The starting design is an 84-residue minibinder set against a family 3 carbonic anhydrase from Pseudomonadota. All the structures and binding effects described here come from computation, not from measurement.

Target sequence: MIYELDGIAPELAEDTWVAPDANLIGRVVLEAGASVWFGATLRGDNEEIRIGVGSNVQENSVFHTDMGYPLQVGRDCTIGHKAMLHGCTIGDGSLIGSGGDGAQWRADRAGVPESGPVR

Starting binder sequence: GSNFYISREDAERITDFAVKDEELRRLLRDGSDEALREAFRFLKRKGVSLEAKNEEEQRRMRRIIGRHVFAHLRLYHPPLAAAQ

The binder sits on a surface of target loops. Its N-terminal loop runs along target W17, P20 and W37, and R8 in its first helix forms a salt bridge with target D21 while leaning on target F38. Its fourth helix spans the site: R60 pairs with target D15, I64 lies against target W17, S35 and W37, and H68 hydrogen-bonds to target W37, N56 and E59. Farther along, binder R74 and L75 meet target L95, and binder Y76 reaches target H81 and S98.

Each candidate makes one or more replacements in the working design, the best binder so far, and is compared with it.

## Candidate 1: position 72

Which word fits predicted binding with H to N at position 72: stronger or weaker?

Result: Stronger. The histidine, in the fourth helix, only grazes target Q58 and H81, whereas asparagine hydrogen-bonds to target Q58. Its compact amide plausibly suits that polar neighbour better, although binder I64 loses contact with target W37. N72 enters the working design.

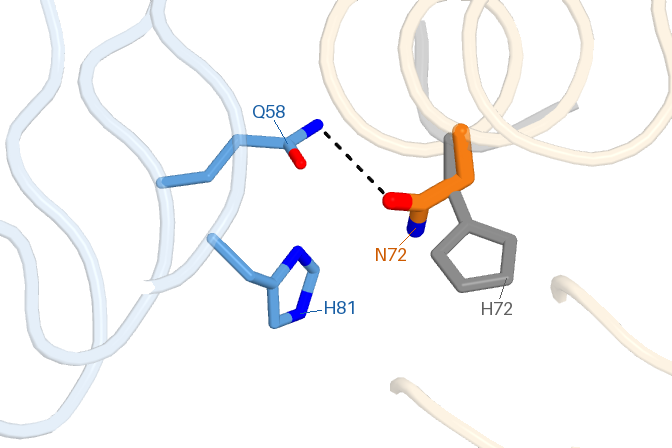
H to N at position 72 beside target Q58 and H81, with the old side chain gray, the new one orange and target residues blue. These views use one predicted model apiece and draw its polar contacts as dashes; the discussion ignores those that don't recur across predictions.

## Candidate 2: position 60

How would you characterise the effect of R to A at position 60?

Result: Very favourable; predicted binding improves greatly. Arginine in the fourth helix touches target D15 and hydrogen-bonds to the backbone of target T16; alanine keeps only the D15 contact. Binder I64 now reaches target T16, and binder S2 trades a hydrogen bond to target W17 for a backbone one to T16. Removing the long side chain may let the surfaces settle together, even though binder E56 comes near the like-charged target D15. A60 is carried forward.

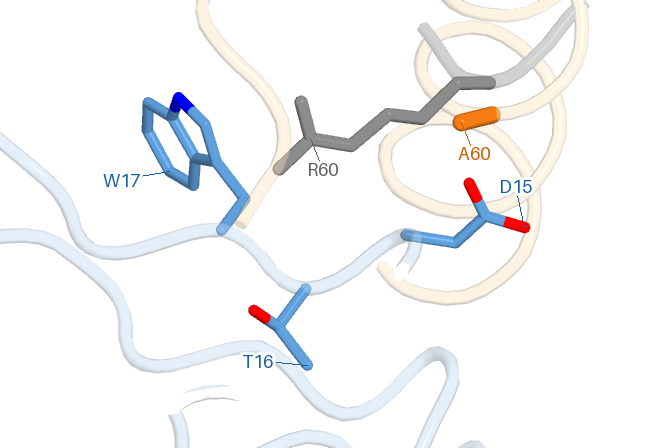
R to A at position 60, with target D15, T16 and W17.

## Candidate 3: position 6

In what direction, if any, does I to L at position 6 move binding?

Result: No direction; modelled binding stays about level. Both isomers lie against target W17 and W37, offering similar nonpolar surface from the binder's N-terminal loop. The working design keeps I6.

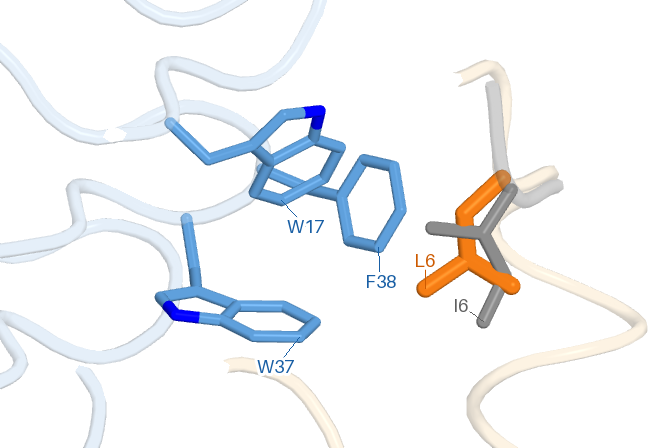
I to L at position 6, with target W17, W37 and F38.

## Candidate 4: position 5

If only improved binders merit the budget, does Y to F at position 5 qualify?

Result: It does not; predicted binding is flat. Either ring rests on target P20, suggesting that the tyrosine hydroxyl adds little at this loop position. Y5 stays.

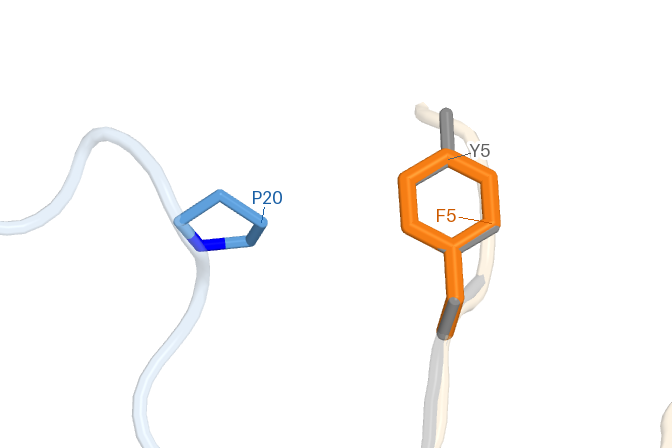
Y to F at position 5, with target P20.

## Candidate 5: positions 6, 68, 75 and 76

What happens when the binder carries I to F at position 6, H to Q at 68, L to W at 75 and Y to L at 76?

Result: Binding is predicted to deteriorate sharply. Beforehand, I6 touches target W17 and W37, H68 hydrogen-bonds to target E59, L75 meets target T78 and L95, and Y76 hydrogen-bonds to target H81 and S98. The candidate cannot be placed reliably, so its contacts are unknown. Added bulk or lost polar bonds could be responsible, but no single replacement can be blamed. None is kept.

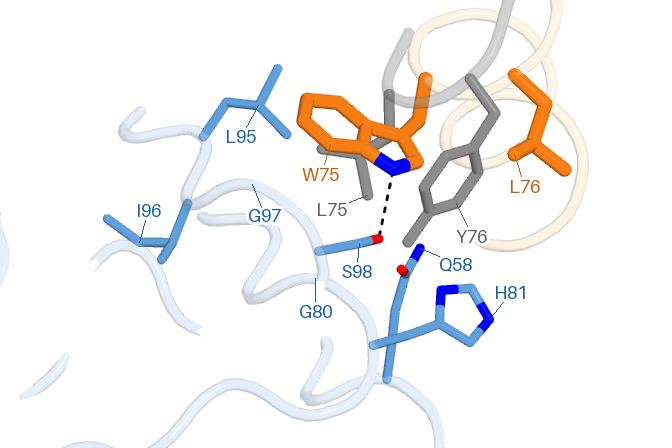
L to W at position 75 and Y to L at 76, with target Q58, H81, L95 and S98.

## Candidate 6: position 74

Is binding stronger or weaker with R to H at position 74?

Result: Weaker, by prediction. Both residues contact target L95 from the fourth helix, while binder H68 loses its contact with target N56. Arginine's long, flexible stem may fit against leucine better than a ring does, though the contacts explain little. R74 stays.

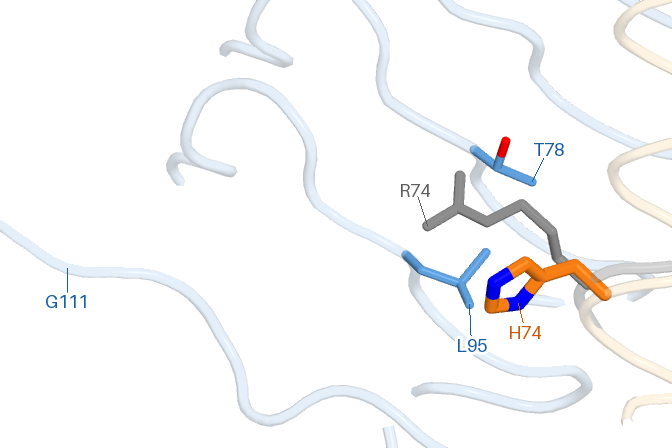
R to H at position 74, with target T78, L95 and G111.

## Candidate 7: positions 5, 8, 63 and 68

What is the effect of Y to R at position 5, R to H at 8, R to E at 63 and H to Q at 68?

Result: Very unfavourable; computed binding suffers heavily. In the working design, Y5 covers target P20, R8 pairs with target D21, H68 engages target W37, N56, Q58 and E59, and R63 has no lasting contact. No trustworthy bound arrangement emerges afterwards. Sharing glutamine at 68 with candidate 5 makes that replacement a suspect, but neither candidate isolates it. The set is discarded.

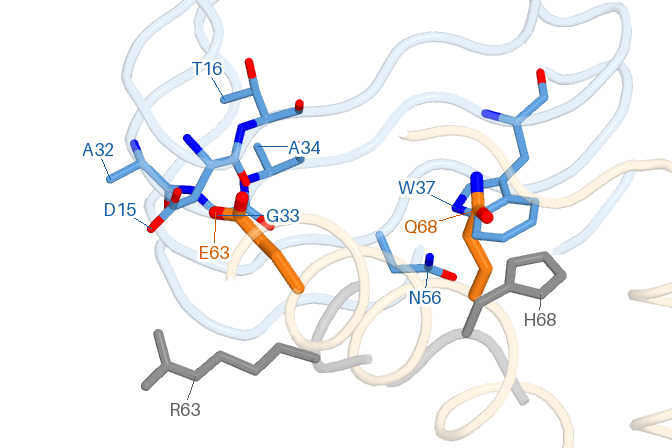
H to Q at position 68 and R to E at 63, laid onto the earlier design's pose, with target D15, G33, W37 and N56.

## Candidate 8: position 72

Which way, if any, does N to T at position 72 shift binding?

Result: Neither way; predicted binding stays put. Threonine's hydroxyl preserves the hydrogen bond to target Q58, so either small polar side chain appears to serve. N72 remains.

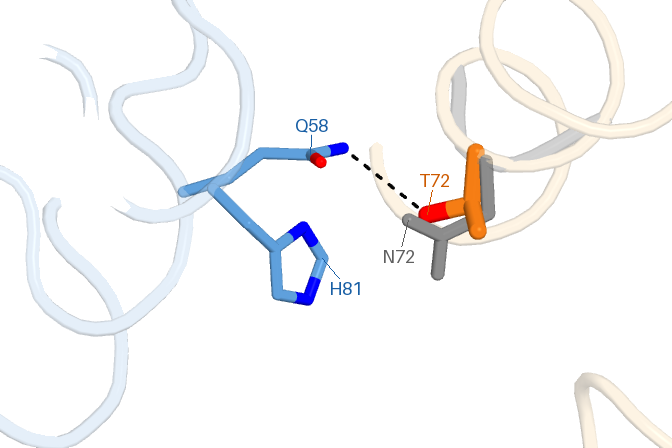
N to T at position 72, with target Q58 and H81.

## Candidate 9: positions 4, 6, 28 and 71

On a budget reserved for improvements, does F to P at position 4, with I to L at 6, L to F at 28 and A to G at 71, qualify?

Result: It qualifies; predicted binding goes up. Proline gives up phenylalanine's packing against target W17 but retains the backbone hydrogen bond to it. L6 touches the same target tryptophans as I6, and position 28, in the second helix, has no steady target contact either way. Where A71 rests on target T78, glycine only brushes target Q58, T78 and L95.

Binder N3 and M61 now lie against target W17, and N3 hydrogen-bonds to the backbone of target V18. These gains may outweigh the lost bonds from binder S2 to target T16 and binder N72 to target Q58. No replacement earns individual credit, and all four are carried forward.

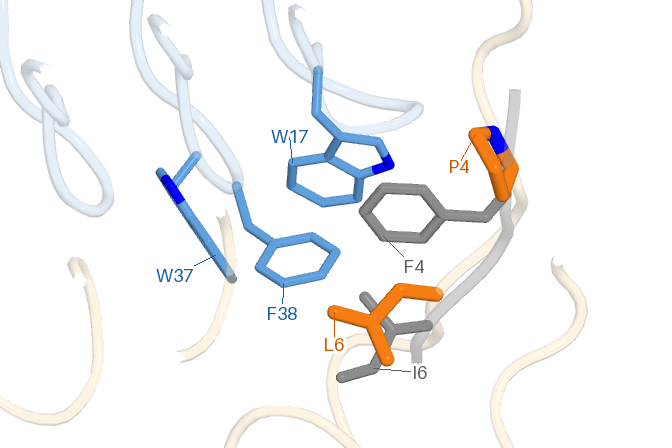
I to L at position 6 and F to P at 4, with target W17, W37 and F38.

## Candidate 10: positions 8, 60, 64 and 72

What happens with R to V at position 8, A to L at 60, I to Y at 64 and N to H at 72?

Result: Binding is expected to fall steeply. Valine keeps arginine's contact with target F38 but loses the salt bridge to target D21. Tyrosine at 64 adds a hydrogen bond to target W17 but drops isoleucine's contacts with target G33 and S35. Positions 60 and 72 keep their partners. The binder's N-terminal loop also loses its hydrogen bonds to target W17 and V18, perhaps displaced by added bulk, though the causes cannot be separated. None is kept.

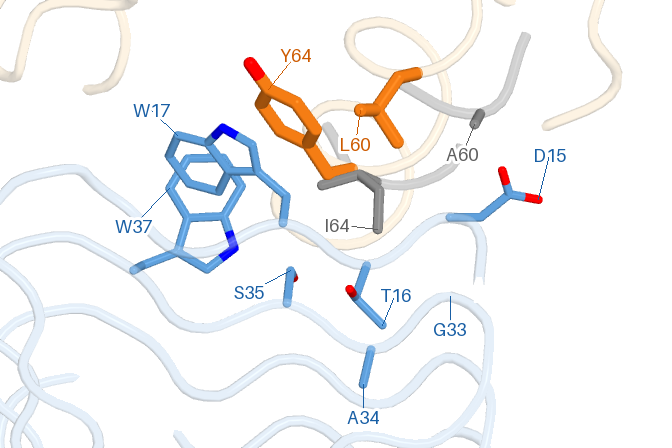
I to Y at position 64 and A to L at 60, with target D15, W17, S35 and W37.

## Candidate 11: position 6

Stronger or weaker: which describes binding with L to M at position 6?

Result: Neither; the predictions are about equal. Methionine, like leucine, sits against target W17 and W37, which seem to accept several aliphatic shapes. L6 stays.

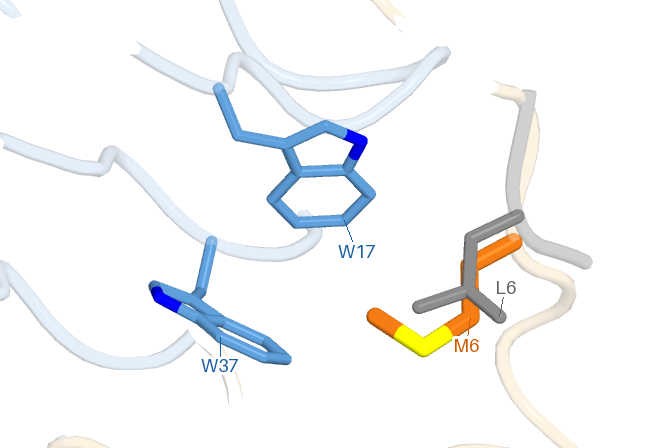
L to M at position 6, with target W17 and W37.

## Candidate 12: position 1

How does G to N at position 1 affect binding?

Result: Neutrally; modelled binding is essentially unaltered. Glycine has no stable partner, while asparagine hydrogen-bonds to the backbone of target A13. A bond at a mobile chain end may scarcely repay the cost of holding it still. G1 remains.

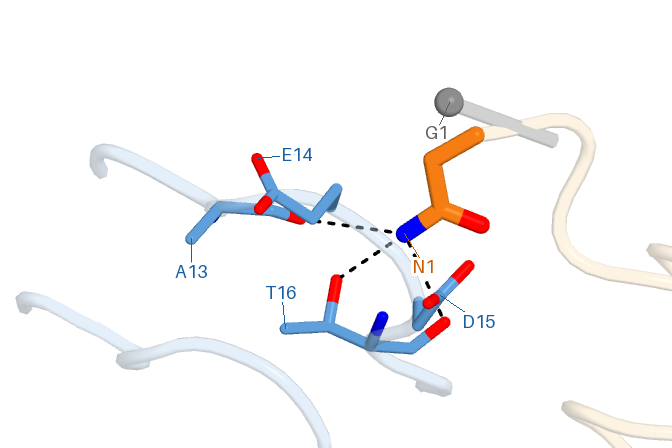
G to N at position 1, with target A13, E14, D15 and T16.

## Candidate 13: position 67

In what direction, if any, does R to K at position 67 move binding?

Result: None to speak of, by prediction. Both residues touch target G54 from the fourth helix. Lysine exchanges arginine's hydrogen bond to the backbone of target G33 for a salt bridge with target D76, apparently an even trade. R67 stays.

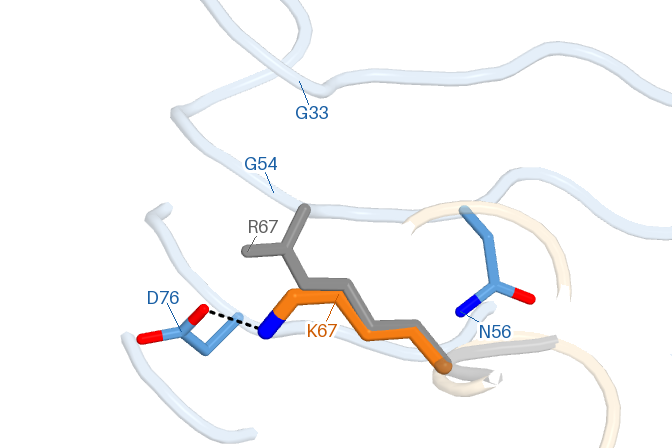
R to K at position 67, with target G33, G54, N56 and D76.

## Candidate 14: position 4

If only gains are worth funding, does P to E at position 4 qualify?

Result: It does not; predicted binding goes down. The backbone hydrogen bond to target W17 disappears, and glutamate finds no lasting contact. Since phenylalanine and proline both support that bond, a charged side chain that favours water may draw the loop away. P4 stays.

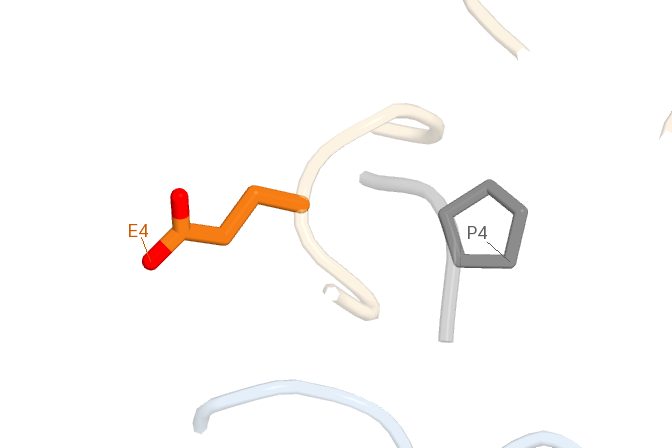
P to E at position 4, with the old binder laid onto the new pose and no target residue close enough to draw.

## Candidate 15: position 8

What happens when the binder carries R to K at position 8?

Result: Binding is expected to stay level. Lysine still leans on target F38 but lacks the salt bridge to target D21, suggesting that the bridge is dispensable, at least with a long, positive side chain here. R8 remains.

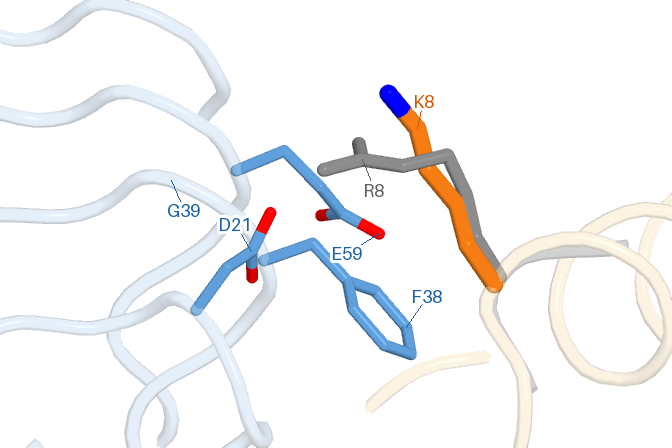
R to K at position 8, with target D21, F38, G39 and E59.

## Candidate 16: position 60

Does A to V at position 60 make binding stronger or weaker?

Result: Neither; computed binding is about equal. Valine touches target D15 as alanine does, so there seems to be room for a small branched side chain. A60 stays.

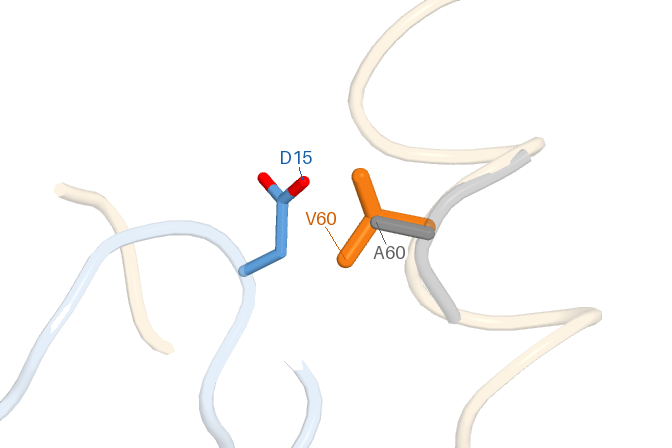
A to V at position 60, with target D15.

## Candidate 17: position 67

How would you characterise R to N at position 67?

Result: Neutral; predicted binding hardly changes. Arginine's bond to the backbone of target G33 gives way to hydrogen bonds with target N56 and the backbone of target G54. These loops apparently offer interchangeable polar partners. R67 remains.

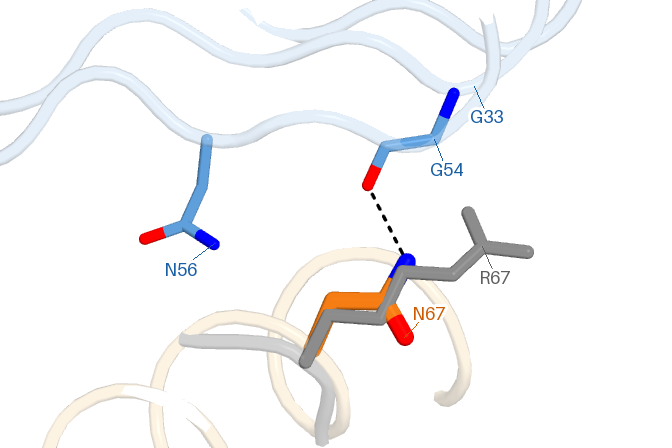
R to N at position 67, with target G33, G54 and N56.

## What this target wants

The best design overall is candidate 9, predicted to bind far better than the start. It carries P4, L6, F28, A60, G71 and N72.

Final binder sequence: GSNPYLSREDAERITDFAVKDEELRRLFRDGSDEALREAFRFLKRKGVSLEAKNEEEQRAMRRIIGRHVFGNLRLYHPPLAAAQ

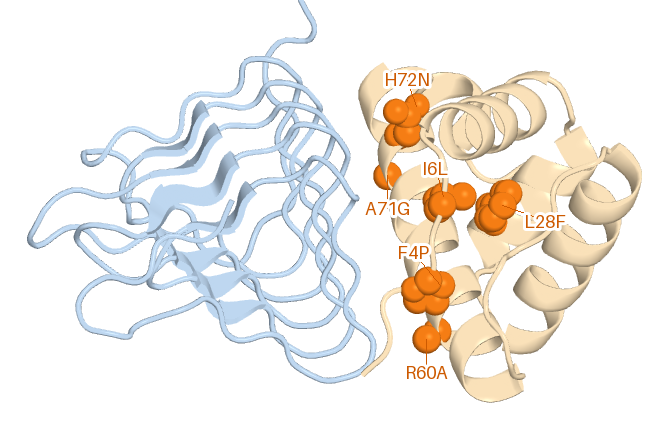
The whole final complex, with the target pale blue, the binder pale orange and side chains that differ from the start as orange spheres.

The predictions favour nonpolar cover for target W17 and W37, supplied by binder M61, I64 and an aliphatic residue at 6. They also favour an N-terminal loop held against target W17 and V18 by hydrogen bonds from binder P4 and N3. Tyrosine or phenylalanine at binder position 5 suits target P20, and arginine or lysine at 8 suits target F38.

Along the binder's fourth helix, they favour a small residue at 60, alanine or valine, and a small polar one at 72, asparagine or threonine. Position 67 accepts several polar side chains. Binder R74 is worth keeping against target L95. So, on less direct evidence, are L75 beside it, H68 against target Q58 and E59, and Y76 against target H81 and S98.

The predictions argue against glutamate at binder position 4, arginine at 60, and histidine at 72 or 74. Glutamine at 68 and large aromatics at 6, 64 or 75 deserve caution, although they appear only in combined replacements. An extra hydrogen bond or salt bridge does not by itself ensure stronger predicted binding.